A tyrosine set within a CPYC motif is the landmark of the binding site on this target, a glutaredoxin domain-containing protein from Pseudomonadota. All structures and binding outcomes described here are computed predictions, not measurements.

Target sequence: MRKIFYLFALVLLFAGGCDARKENAPALADDKIYFFYYNECPYCHDAMDYMNAEYPRLKVTMVNIHNPGGYELLLKCAEKFKLGRNVGTPLFCMGDRYLMGWSEESPRQFDEYVRPYLQ

Starting minibinder, 79 residues: PPADFSEEELARFRARVSPEDWEHYEELRGQSLAMALQFLKAILIEAGFPRREVYRQVDARLAALGGVPKFNFVPRPPQ

That tyrosine, Y43, meets the binder's third and fourth helices, while the binder's C-terminal loop forms backbone hydrogen bonds with target V87, T89 and W102. Each variant derives from the template, the best design so far, and is compared with it.

## Variant P69R+F73Q

In the binder's terminal loop, P69 rests against target G101 and W102, and F73 against target N86. The predicted consequence of P69R+F73Q is greatly weakened binding. No reliable bound structure emerges, and the starting design remains the template. Either lost ring could be responsible, since both give way to flexible polar side chains.

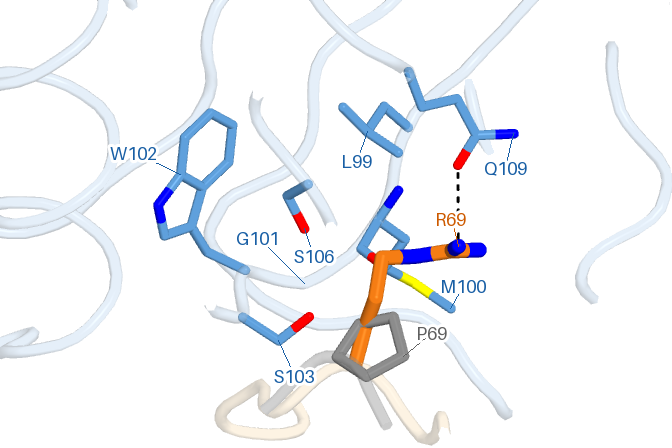
Binder P69R, with the old side chain gray, the new one orange, and target residues including G101, W102 and S103 blue. Here and below, any dashes link polar atoms that lie close in one sampled model; the text follows the consensus of the predictions, so the two can differ.

## Variant G66P

Binder G66, in the loop after helix 4, has no stable contact with the target. Given G66P, binding is expected to diminish. Proline makes no stable contact either, so the cost may lie in restricting a backbone that glycine leaves free to turn.

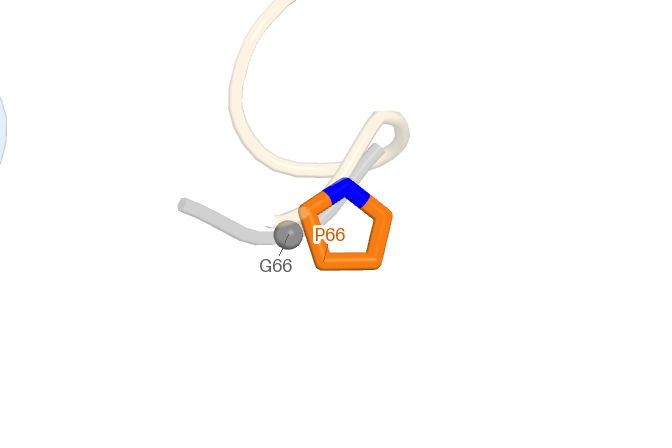
Binder G66P, with no target residue near enough to draw.

## Variant D59E

On binder helix 4, D59 lies against target Y43 and hydrogen-bonds to it. The modelled grip of the D59E variant tightens, and it becomes the template. Glutamate keeps both interactions and the same charge; its extra methylene may let the carboxylate reach the tyrosine with less strain.

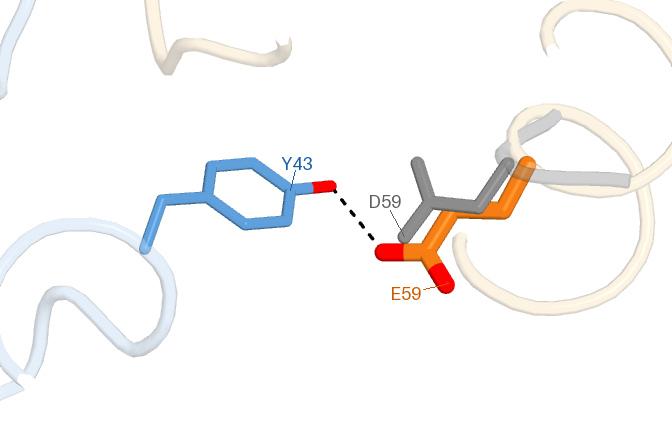
Binder D59E beside target Y43.

## Variant F71H

Binder F71 extends from the loop onto target G88 and M100. Built from the template, the F71H variant is predicted to be a far weaker binder. Its position on the target is uncertain. A smaller, more polar ring probably suits the methionine and glycine surface poorly.

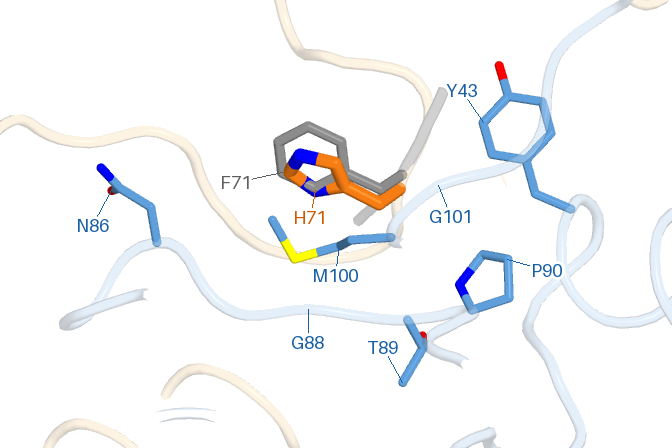
Binder F71H among target residues including G88, P90 and M100.

## Variant L28V

L28, on binder helix 2, only grazes target N86. The computed consequence of L28V is sharply weakened binding, without a dependable docked arrangement. So marginal a contact does not explain the loss; the shorter, β-branched valine may disturb the binder's own helix or packing.

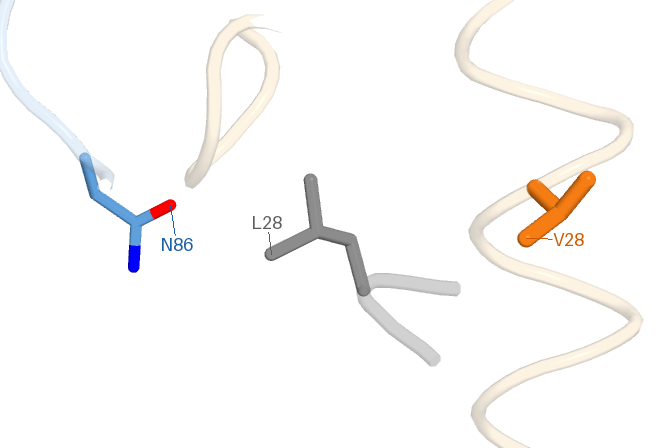
Binder L28V, overlaid on the template's pose, near target N86.

## Variant R76E

Binder loop residue R76 touches target R85, bringing like charges together. Given R76E, expected binding is essentially unaltered, and the mutation is not retained. Glutamate forms a salt bridge with R85, and binder P69 gains contact with target W102. The cost of desolvating the paired charges may offset their attraction.

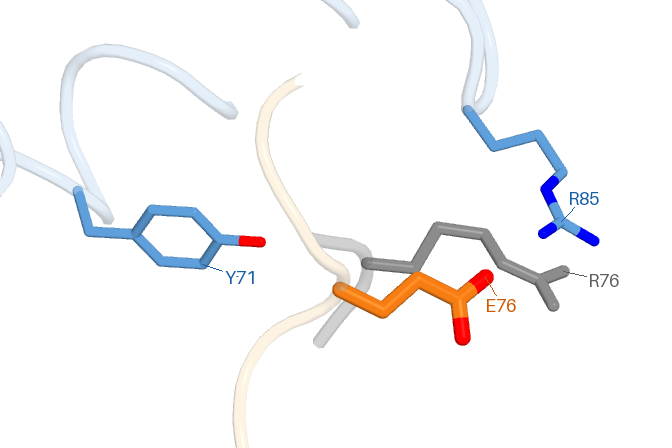
Binder R76E with target Y71 and R85.

## Variant Y55D

In the template, Y55 on helix 4 leans against target Y43. The predicted grip of the Y55D variant loosens severely, leaving no well-defined complex. Aspartate probably cannot replace the broad ring surface, and it adds a negative charge one helical turn from binder E59.

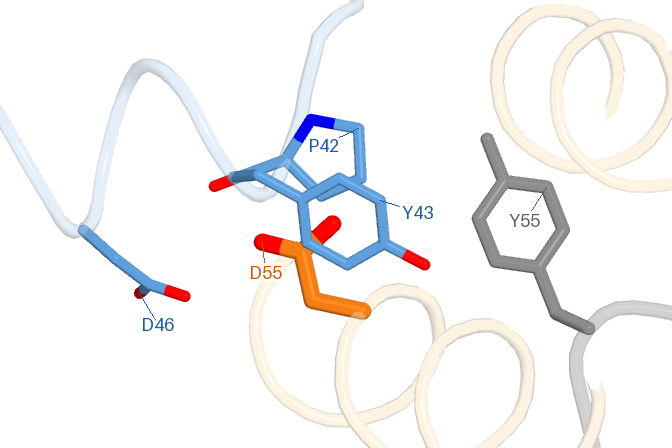
Binder Y55D, overlaid on the template's pose, with target P42, Y43 and D46.

## Variant K41S

From binder helix 3, K41 hydrogen-bonds to target Y43. Relative to the template, the K41S variant is modelled as a much weaker binder. Its contacts cannot be assigned, but serine is presumably too short to span the distance to the tyrosine.

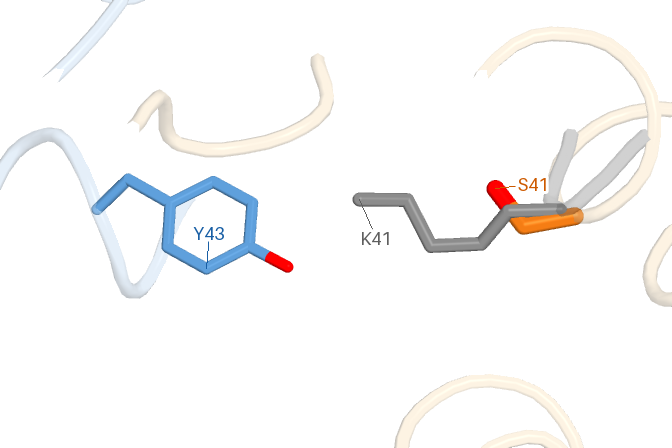
Binder K41S, superposed on the template's pose, with target Y43.

## Variant N72H

Binder loop residue N72 hydrogen-bonds to target Y38, touches Y43 and pairs its backbone with that of T89. The predicted result of N72H is a large loss of binding, with no trustworthy placement. The bulkier imidazole may fail to reproduce the amide's hydrogen-bond geometry and so displace the backbone.

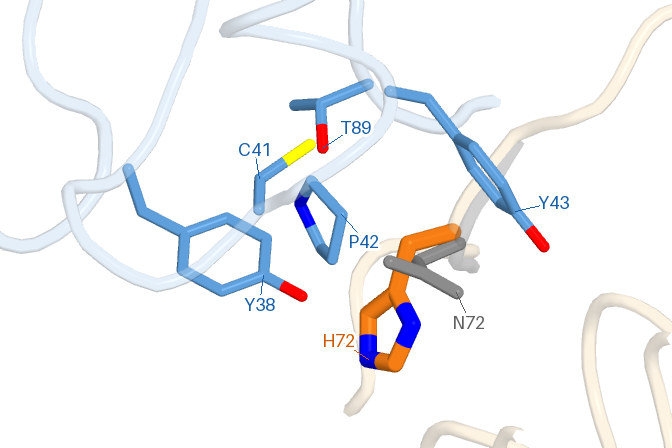
Binder N72H among target residues including Y38, Y43 and T89.

## Variant E27R+F73R

Binder E27, on helix 2, makes no lasting target contact, whereas F73 lies on target N86. Given E27R+F73R, binding is expected to fall steeply, and the complex is unresolved. Losing the ring or adding positive charge near target R85 could each contribute, but the two mutations cannot be separated.

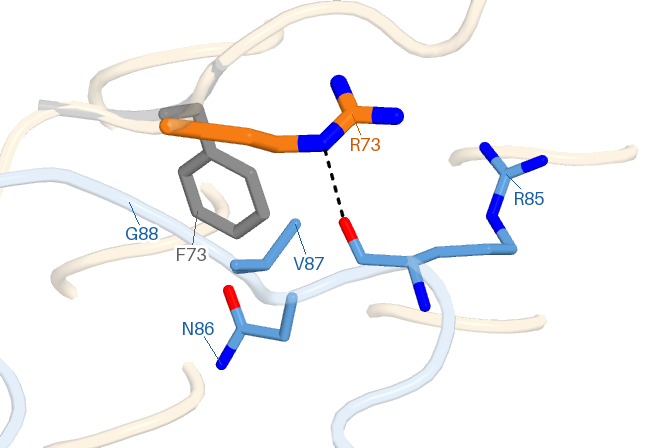
Binder F73R beside target R85, N86, V87 and G88.

## Variant F73D

Here binder F73, the ring against target N86, is mutated alone. The computed grip of the F73D variant slackens greatly, and no convincing binding mode remains. This suggests that the ring's broad nonpolar surface matters, a reading consistent with both double mutants that remove it.

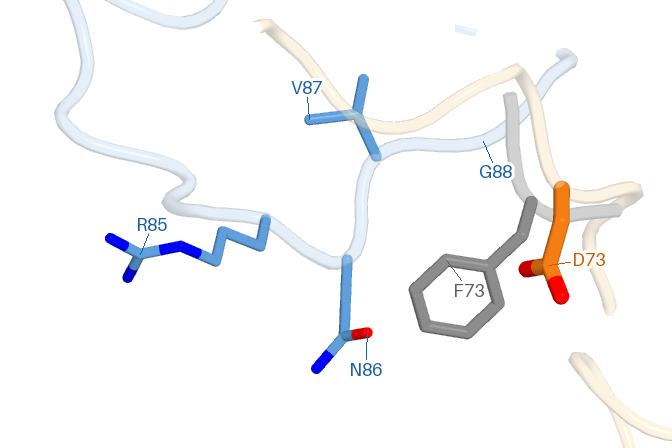
Binder F73D alongside target residues R85 to G88.

## Variant L28S

Serine replaces binder L28, at the fringe of target N86. The L28S variant is predicted to bind far more weakly than the template, and cannot be placed with confidence. As with valine, target contacts offer little explanation; leucine's bulk may help hold the binder's helices in position.

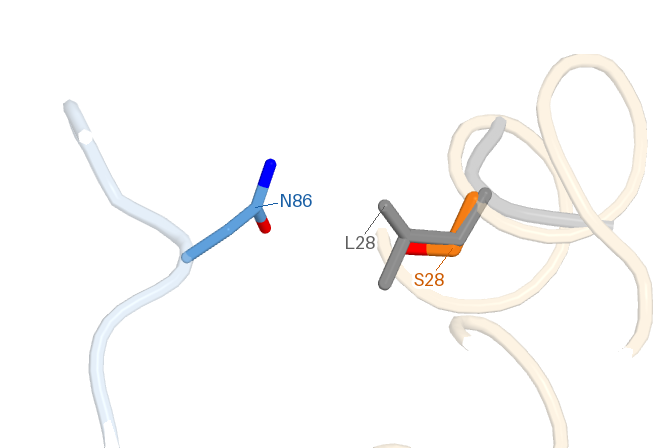
Binder L28S, superposed on the template's pose, near target N86.

## Variant E59L+P69N

Binder E59 touches and hydrogen-bonds to target Y43, while P69 sits on target G101. The modelled consequence of E59L+P69N is severely weakened binding, with no reliable interface. Leucine's side chain cannot hydrogen-bond and asparagine lacks proline's rigidity, so either mutation, or both, could be responsible.

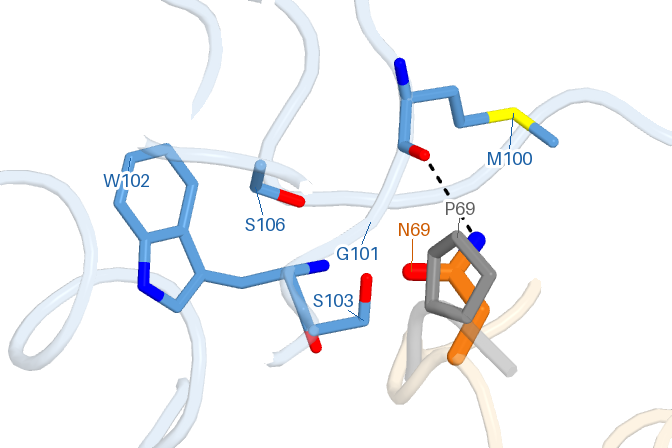
Binder P69N near target residues including G101, W102 and S103.

## Variant F71M

Methionine replaces binder F71, which covers target G88 and M100. Given F71M, expected binding is greatly diminished, and the bound geometry is uncertain. Taken with F71H, this implies that neither hydrophobicity nor a ring suffices alone, and that the site favors phenylalanine's combination of the two.

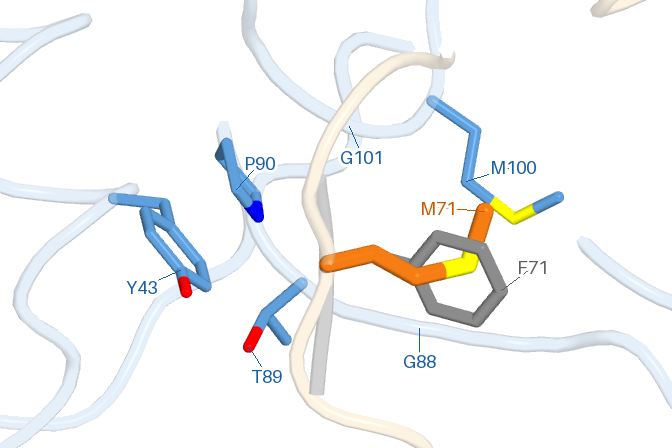
Binder F71M among target residues including G88, M100 and G101.

## Variant K41R+A64G

Binder K41 donates a hydrogen bond to target Y43; A64, on helix 4, has no persistent target contact. The predicted grip of the K41R+A64G variant tightens, and both mutations enter the template. Arginine preserves the hydrogen bond, G64 makes no stable contact, and binder F71 now also reaches target G101. The longer arginine may meet the tyrosine more comfortably, or glycine may let the following loop settle, but neither effect is isolated.

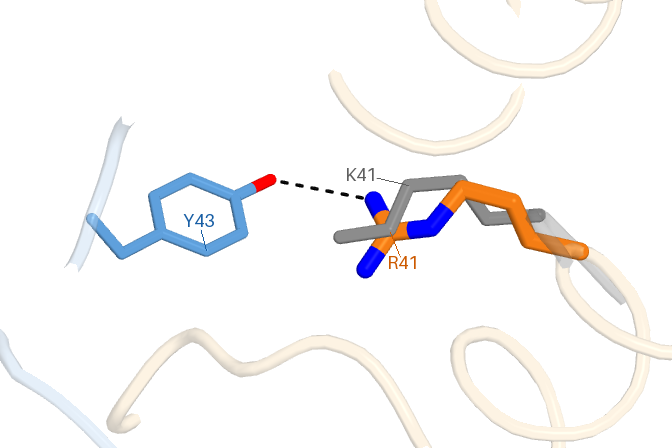
Binder K41R beside target Y43.

## Variant P75L

The backbone of binder loop residue P75 hydrogen-bonds to target Y71. Built from the template, the P75L variant is predicted to be the stronger binder, and is retained. The leucine has no steady target partner. Binder P78 gains contact with target Y71, while binder V74 and R76 cease packing against target V87 and R85, respectively. These exchanges do not clearly explain the gain, although removing proline's constraint may let the tail lie more favorably.

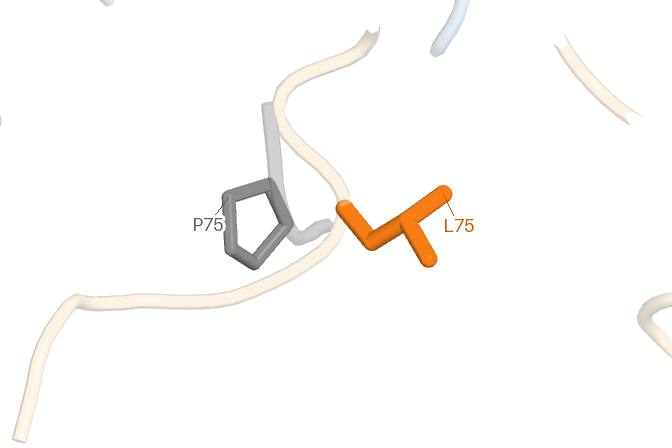
Binder P75L, with no target residue close enough to show.

## What the target favors

The best design carries K41R+D59E+A64G+P75L and is predicted to bind far better than the starting design, with a confidently modelled interface.

Final sequence: PPADFSEEELARFRARVSPEDWEHYEELRGQSLAMALQFLRAILIEAGFPRREVYRQVEARLAGLGGVPKFNFVLRPPQ

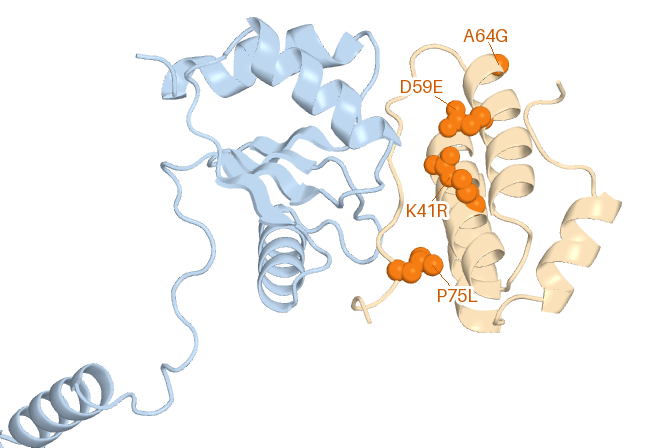
The final complex, with the target pale blue, the binder pale orange and side chains that differ from the start as orange spheres.

The predictions favor engaging target Y43 with long, hydrogen-bonding side chains, here binder R41 and E59. Along the binder's loop, they favor phenylalanine at 71 against target M100 and G101, a compact amide at 72 for target Y38, and phenylalanine at 73 against target N86. Binder K70, N72 and V74 pair their backbones with target W102, T89 and V87, and the valine also meets a hydrophobic patch of target I65, Y71 and L74. Binder D21, H24 and M35 engage target R85 and N86, though these binder positions, like 70 and 74, are untested.

The predictions disfavor shortening binder L28, Y55 or the residue at 41, replacing either of the phenylalanines at 71 and 73, or introducing histidine at 72 or proline at 66. L28 and Y55 merit keeping even though neither is a steady contact in the final complex, whereas a new salt bridge from position 76 brings no clear predicted benefit.